Client: What is the target?

Consultant: It is a YlxR domain-containing protein from Corynebacterium, possibly just one domain of it.

Client: Here is its sequence: MSERLRLRTCIATRRRLPDTDLLRVVIDRDDPHGRRLVADPQRRLPGRGAWISPTLSALELAERKRAFKRALRTSAPVDTGQVRQYLEAQSGQVTKAEDTALDSYKPELQRKTEH

And here is the starting nanobody, numbered sequentially along its chain: QVQLVESGGGLVQAGGSLRLSCAASGSIFEAYTVGWYRQAPGKQRDFLAVISVDGNTKYADSVKGRFTISRDNAKNTAYLQMNSLKVEDTAVYYCAARTIVNPDRAYWGQGTQVTVSS

Folding the sequences together gives this model.
């Protein structure tokens, strides 16, 4: 059986969800002060990650709880500005699904309905 | 993972109304963009409406003014209110959901049949 699901805990809401449904956030390697956080939606940037639901409300809750400092084990105040900009840019988009996504999810159901 | 179940389809006379529901299993429905689609026999699947995580909506021109998408995140459900139905609206209706962080993967429901008689 392939490993289909890895669960992570959202640092804001404390809910456990598949990692493909959460936003990974890491400290920006290019910030010499180690304060700037960056969104890592493809889950490929190096370093310790924090996971949040990909909503502005979850980001704001994580900020109020200071959850990024604990999750990223940093003593410096964090800058979440890039993460906010990412979420604002993405949450305003409305995109229709592609036909290939339907086939990947429903092949058995389509066969049943044809008989 | 998210699983979706459509309901509310059926037989209705032209000019009538139906309300479709897309119930999601899962605890983070509010992080999903939800869309409605339909497919008639022998035709490609058509986009109808989408609602973003912020509640912004977009509609296909063919259904503007007749169809309204909405969501109730407390009930993990999205809705499609369909008014002034036409025979040409006869199709299987599907909902689909995706997060903004994995836009290439949509989760689809099984579909619900809507049949509009003249």

Where does it sit?

Consultant: It covers the target's strand residues Arg15, Leu17 and Leu23, nearby Asp21 and Pro54, and the stretch from Gln90 to Val94. Every structure and outcome here is a computed prediction, with no laboratory measurement behind it.

Client: What does the nanobody swap Ser27→Lys do?

Consultant: It is predicted to destabilize the complex. In CDR1, Ser27 makes a backbone hydrogen bond to the target's Arg15, whereas the mutant has no reliable placement. Lysine may bring unwelcome positive charge near that arginine.

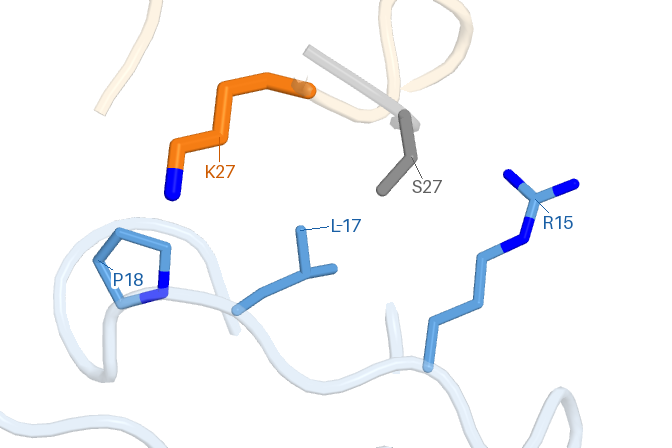
Ser27→Lys overlaid on the earlier pose near target Arg15, Leu17 and Pro18, with the old side chain gray, the new one orange and target residues blue. These views use one predicted model apiece and draw its polar contacts as dashes; the text goes by what most predictions agree on, which may be fewer bonds.

Client: And Asn56→Asp, in CDR2?

Consultant: This is predicted to destabilize the complex too, leaving the docking uncertain. Asn56 has no steady partner here, so contacts don't explain it.

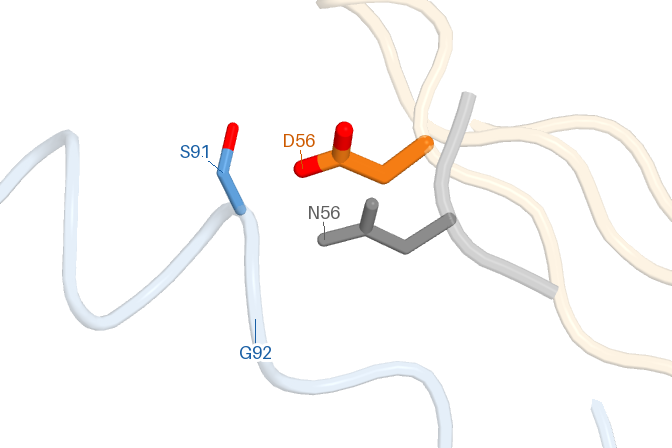
Asn56→Asp near target Ser91 and Gly92.

Client: What about Tyr32→Asp, in CDR1?

Consultant: Expect a less stable complex. Tyr32 rests against the target's Asp21 and hydrogen-bonds to it. Aspartate removes the ring and could repel that partner, and no dependable pose emerges.

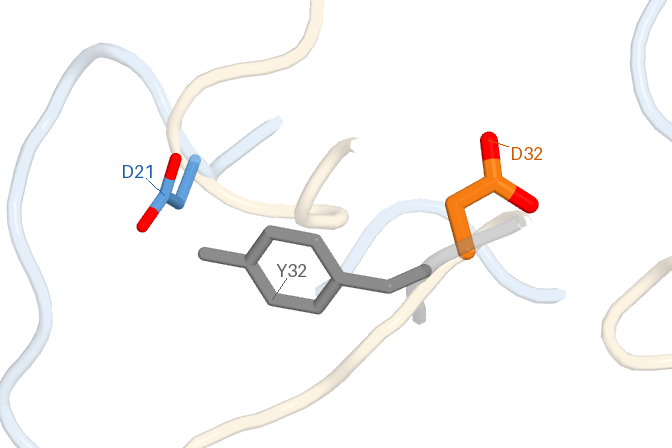
Tyr32→Asp overlaid on the earlier pose beside target Asp21.

Client: And Tyr32→Lys?

Consultant: The prediction is again destabilization, with unresolved docking. Lysine could in principle pair with target Asp21, so the ring may matter more than charge matching.

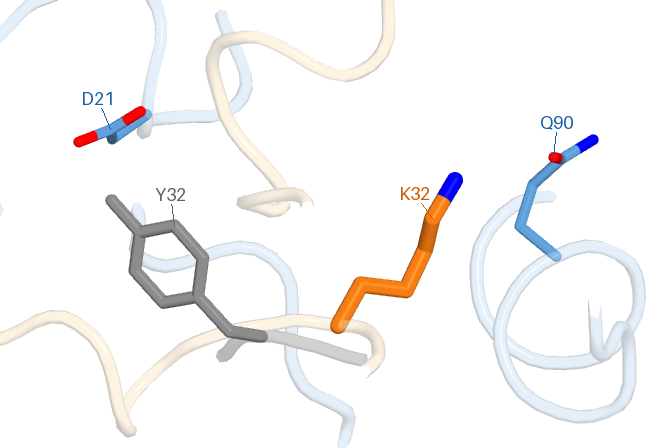
Tyr32→Lys overlaid on the earlier pose near target Asp21 and Gln90.

Client: How does Ile100→Leu fare, in CDR3?

Consultant: It is predicted to destabilize the complex. Ile100 lies against the target's Pro54 and Gln90, while the mutant cannot be placed confidently. Leucine is equally large but branches farther out, so shape probably matters.

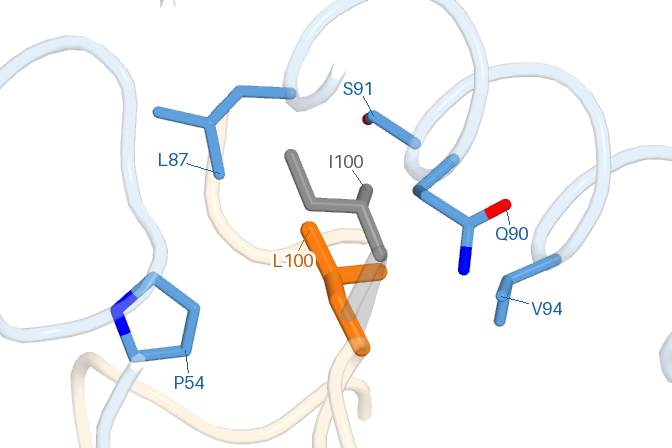
Ile100→Leu among target Pro54, Leu87, Gln90, Ser91 and Val94.

Client: What happens with Arg105→Tyr, also in CDR3?

Consultant: This is predicted to stabilize the complex, giving the best design so far. The arginine has no steady partner, and the tyrosine only grazes target Met1. However, the pose shifts: nanobody Phe47 meets target Ala97, and nanobody Ser52 touches target Gly92 and hydrogen-bonds to the Ser91 backbone. The benefit may come from that repositioning.

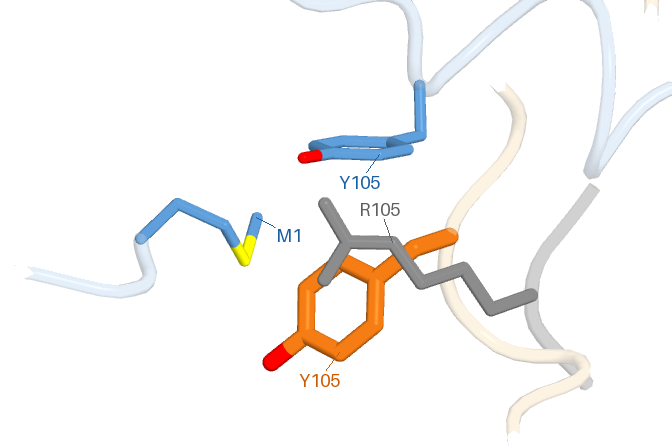
Arg105→Tyr near the target's Met1 and its own Tyr105.

Client: On that design, what does Thr99→Leu do?

Consultant: The complex is predicted to gain stability, so this becomes the best design so far. Both CDR3 side chains lean on target Asp21, but leucine offers more nonpolar surface, which may help. Nanobody Gln1 gains a backbone hydrogen bond to Asp21, although Tyr32 loses its bond there, Val101 leaves Asp21, and Ile100 leaves target Pro54.

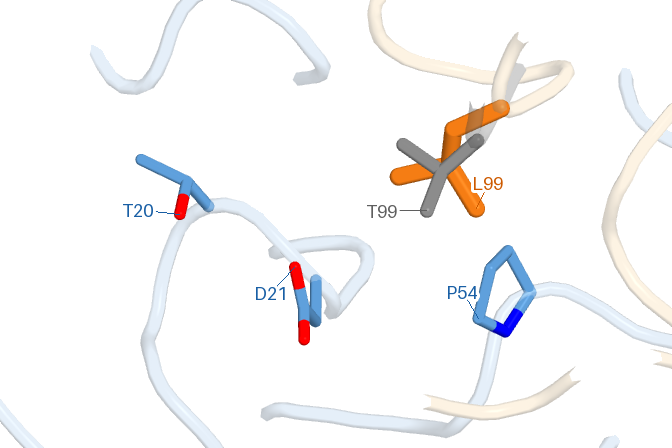
Thr99→Leu near target Thr20, Asp21 and Pro54.

Client: With both swaps kept, what about Ala96→Tyr?

Consultant: It is predicted to destabilize the complex greatly. Ala96, at the base of CDR3, just brushes the target's Ala97. The mutant finds no convincing pose, perhaps for lack of room for a ring.

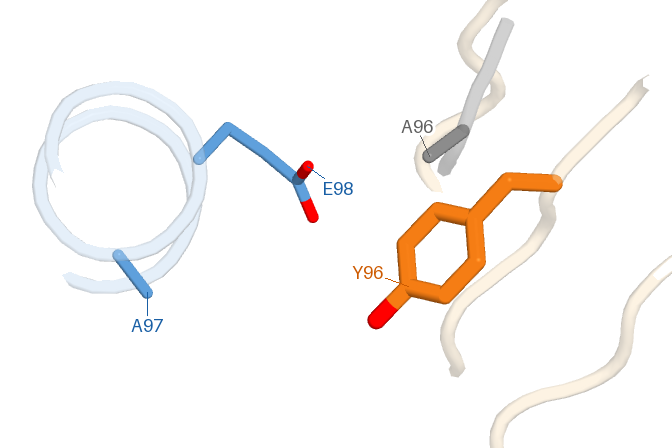
Ala96→Tyr near target Ala97 and Glu98.

Client: And Ile100→Leu in this background?

Consultant: Here the predicted destabilization is large. Ile100 now rests on target Gln90, and leucine again leaves the docking uncertain, supporting a preference for isoleucine's shape.

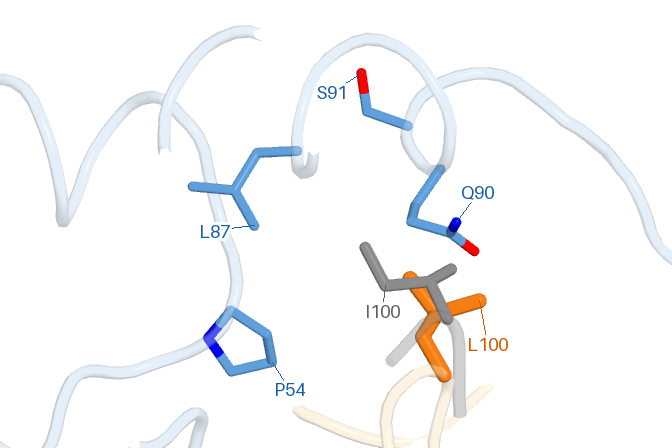
Ile100→Leu near target Pro54, Leu87, Gln90 and Ser91.

Client: What does Ser27→Asn do?

Consultant: It is predicted to destabilize the complex severely. Ser27 now hydrogen-bonds to target Asp21. Asparagine instead bonds to and lies against target Arg15, while nanobody Ile28 loses target Leu17 and Ser53. As with lysine, a larger side chain may disturb CDR1's seating.

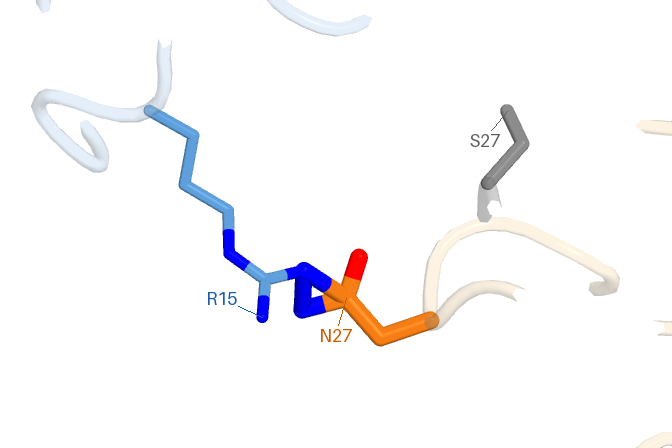
Ser27→Asn beside target Arg15, with the old nanobody overlaid on the new pose.

Client: How about Arg98→Thr, in CDR3?

Consultant: Predicted stability is essentially unchanged, and the swap is not kept. Threonine gives up arginine's contact with target Thr95, while nanobody Ile100 gains a backbone hydrogen bond to target Gln90, possibly compensating.

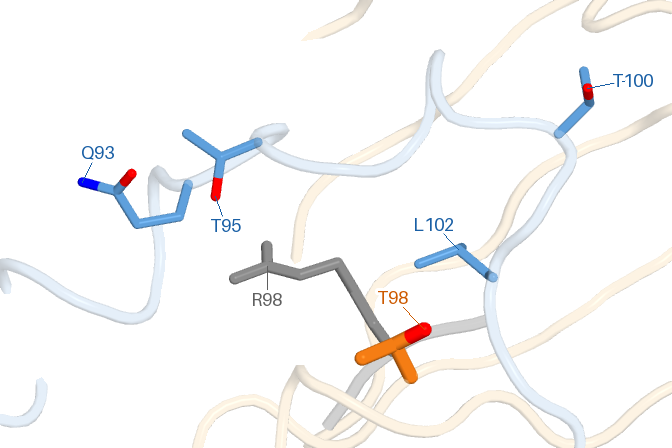
Arg98→Thr near target Gln93, Thr95, Thr100 and Leu102.

Client: And Val101→Leu?

Consultant: A large loss of stability is predicted. This CDR3 valine nestles among the target's Leu23, Pro54 and Tyr86, and leucine yields no trustworthy pose. Its more distant branch may fit that hydrophobic patch poorly.

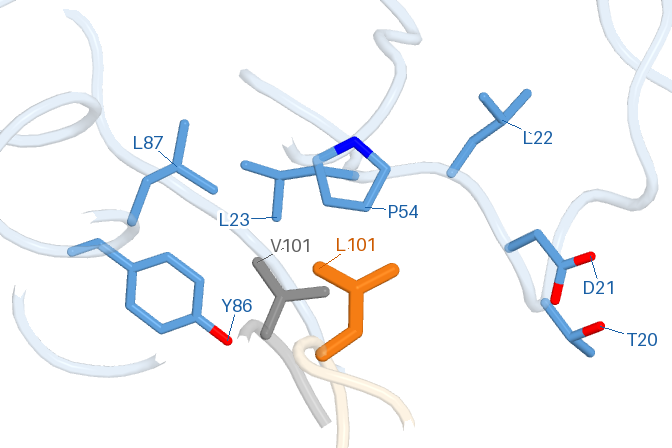
Val101→Leu among target Leu22, Leu23, Pro54 and Tyr86.

Client: What about Val101→Ile?

Consultant: That is predicted to stabilize the complex, making it the best design so far. Isoleucine keeps valine's partners and also reaches target Leu22. Unlike leucine, it retains valine's branch next to the backbone, which probably preserves the fit while adding reach.

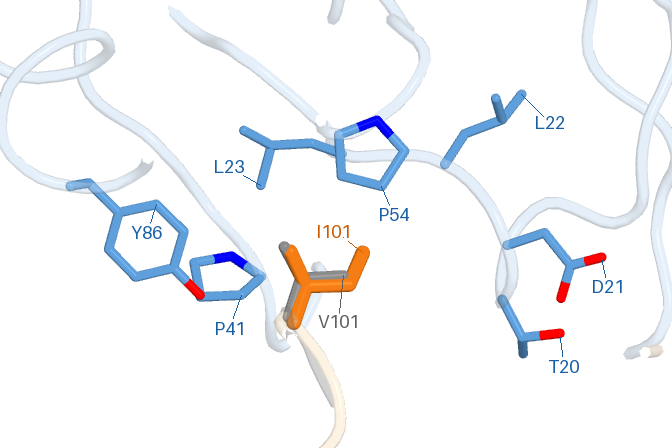
Val101→Ile among target Leu22, Leu23, Pro54 and Tyr86.

Client: Carrying that forward, what does Val53→Ala do?

Consultant: It is predicted to destabilize the complex sharply. In CDR2, Val53 presses against target Ser91 and shares a backbone hydrogen bond with it; alanine holds neither contact. The pose shifts, with nanobody Ser52 losing target Ser91 and Gly92, and Ile28 losing target Ser53. Framework Tyr37 and Phe47 gain contacts farther along the target, apparently without compensating. Valine's bulk may steady the loop.

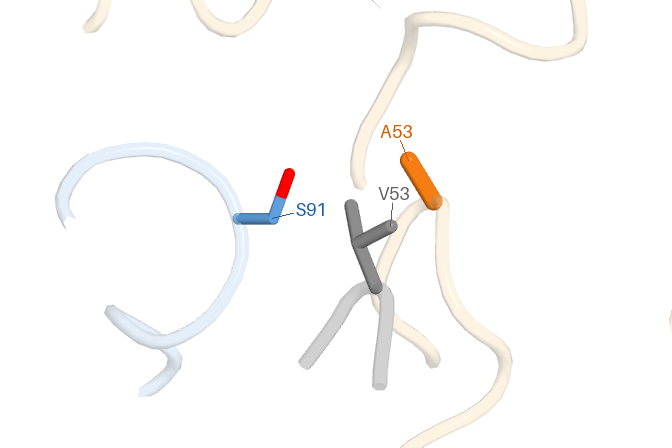
Val53→Ala beside target Ser91.

Client: And Thr33→Ile, in CDR1?

Consultant: Predicted stability stays about level, so threonine remains. It skims target Gln93 and Thr95, whereas isoleucine settles against Gln93. Nanobody Tyr37, Phe47 and Val50 gain contacts, but Lys58 loses target Val94, so the changes may cancel.

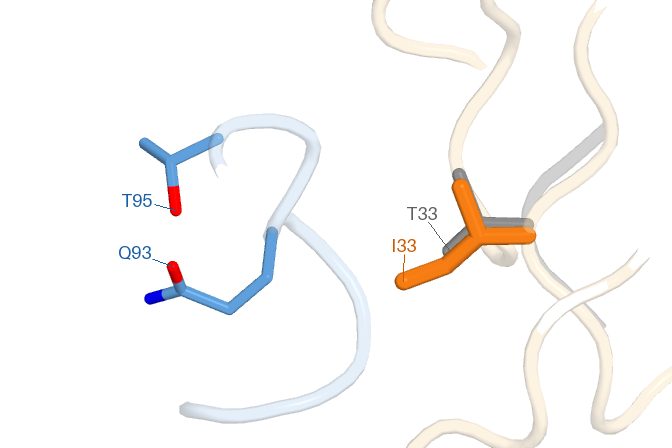
Thr33→Ile near target Gln93 and Thr95.

Client: What happens with Asn56→Gly?

Consultant: It is predicted to leave the complex about as stable, and is not adopted. Asn56 now hydrogen-bonds to the backbone of target Gly92, while glycine has no steady partner. That bond seems dispensable, so aspartate's earlier penalty may reflect its charge.

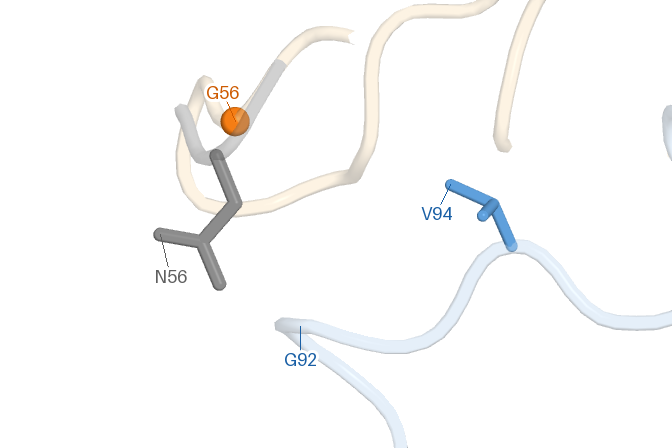
Asn56→Gly near target Gly92 and Val94.

Client: And Tyr32→Glu?

Consultant: This is predicted to destabilize the complex greatly, with no reliable pose. Tyr32 now only grazes target Asp21, so lost contact explains little. Together with aspartate and lysine, it suggests this position needs its ring or dislikes either charge.

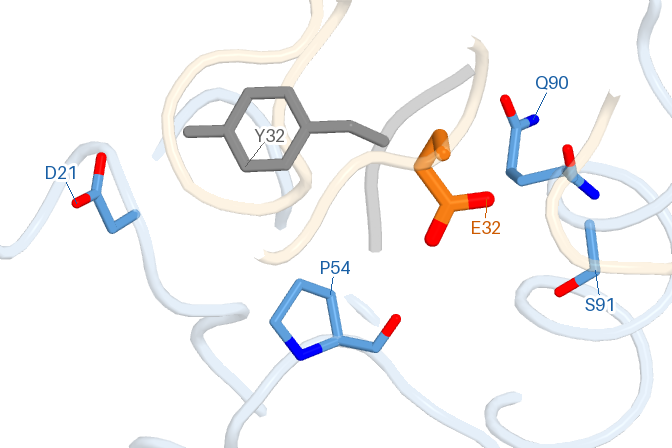
Tyr32→Glu overlaid on the earlier pose near target Asp21, Pro54, Gln90 and Ser91.

Client: Which design is best overall?

Consultant: The one with Thr99→Leu + Val101→Ile + Arg105→Tyr. It is predicted to form a far more stable complex than the starting nanobody, with a confidently modelled interface.

Its sequence is: QVQLVESGGGLVQAGGSLRLSCAASGSIFEAYTVGWYRQAPGKQRDFLAVISVDGNTKYADSVKGRFTISRDNAKNTAYLQMNSLKVEDTAVYYCAARLIINPDYAYWGQGTQVTVSS

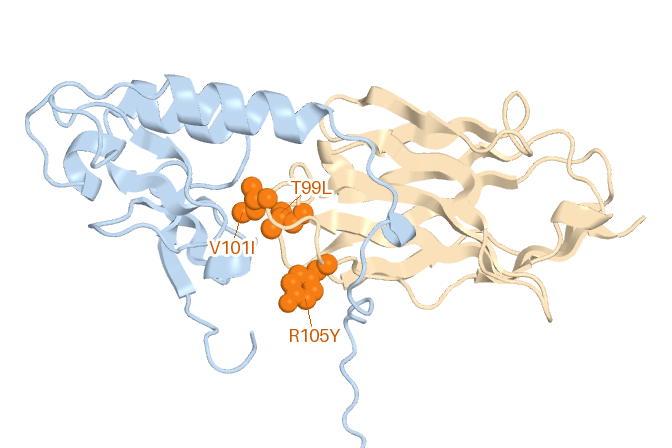
The final complex, with the target pale blue, the nanobody pale orange and the side chains at 99, 101 and 105 as orange spheres.

Client: So what does this target want from a binder?

Consultant: The predictions favor carefully shaped hydrophobic residues in CDR3: Leu99 against target Asp21, Ile100 against Gln90, and Ile101 in the patch formed by Leu22, Leu23, Pro54 and Tyr86. They also favor tyrosine at nanobody position 105, probably indirectly.

In CDR1, they favor small, polar Ser27 bonding to target Asp21, with Ile28 against Leu17 and Ser53, and an aromatic Tyr32. In CDR2, Ser52, Val53 and Asp54 hydrogen-bond to the target's Ser91 backbone, with valine's bulk preferred over alanine. Framework Tyr37, Phe47 and Trp108 cover target Lys96 and Ala97.

On the nanobody, positions 33, 56 and 98 each tolerate a swap without gaining from it. The predictions argue against leucine at 100 or 101, larger side chains at 27, charge at 32, aspartate at 56 and a bulky ring at 96.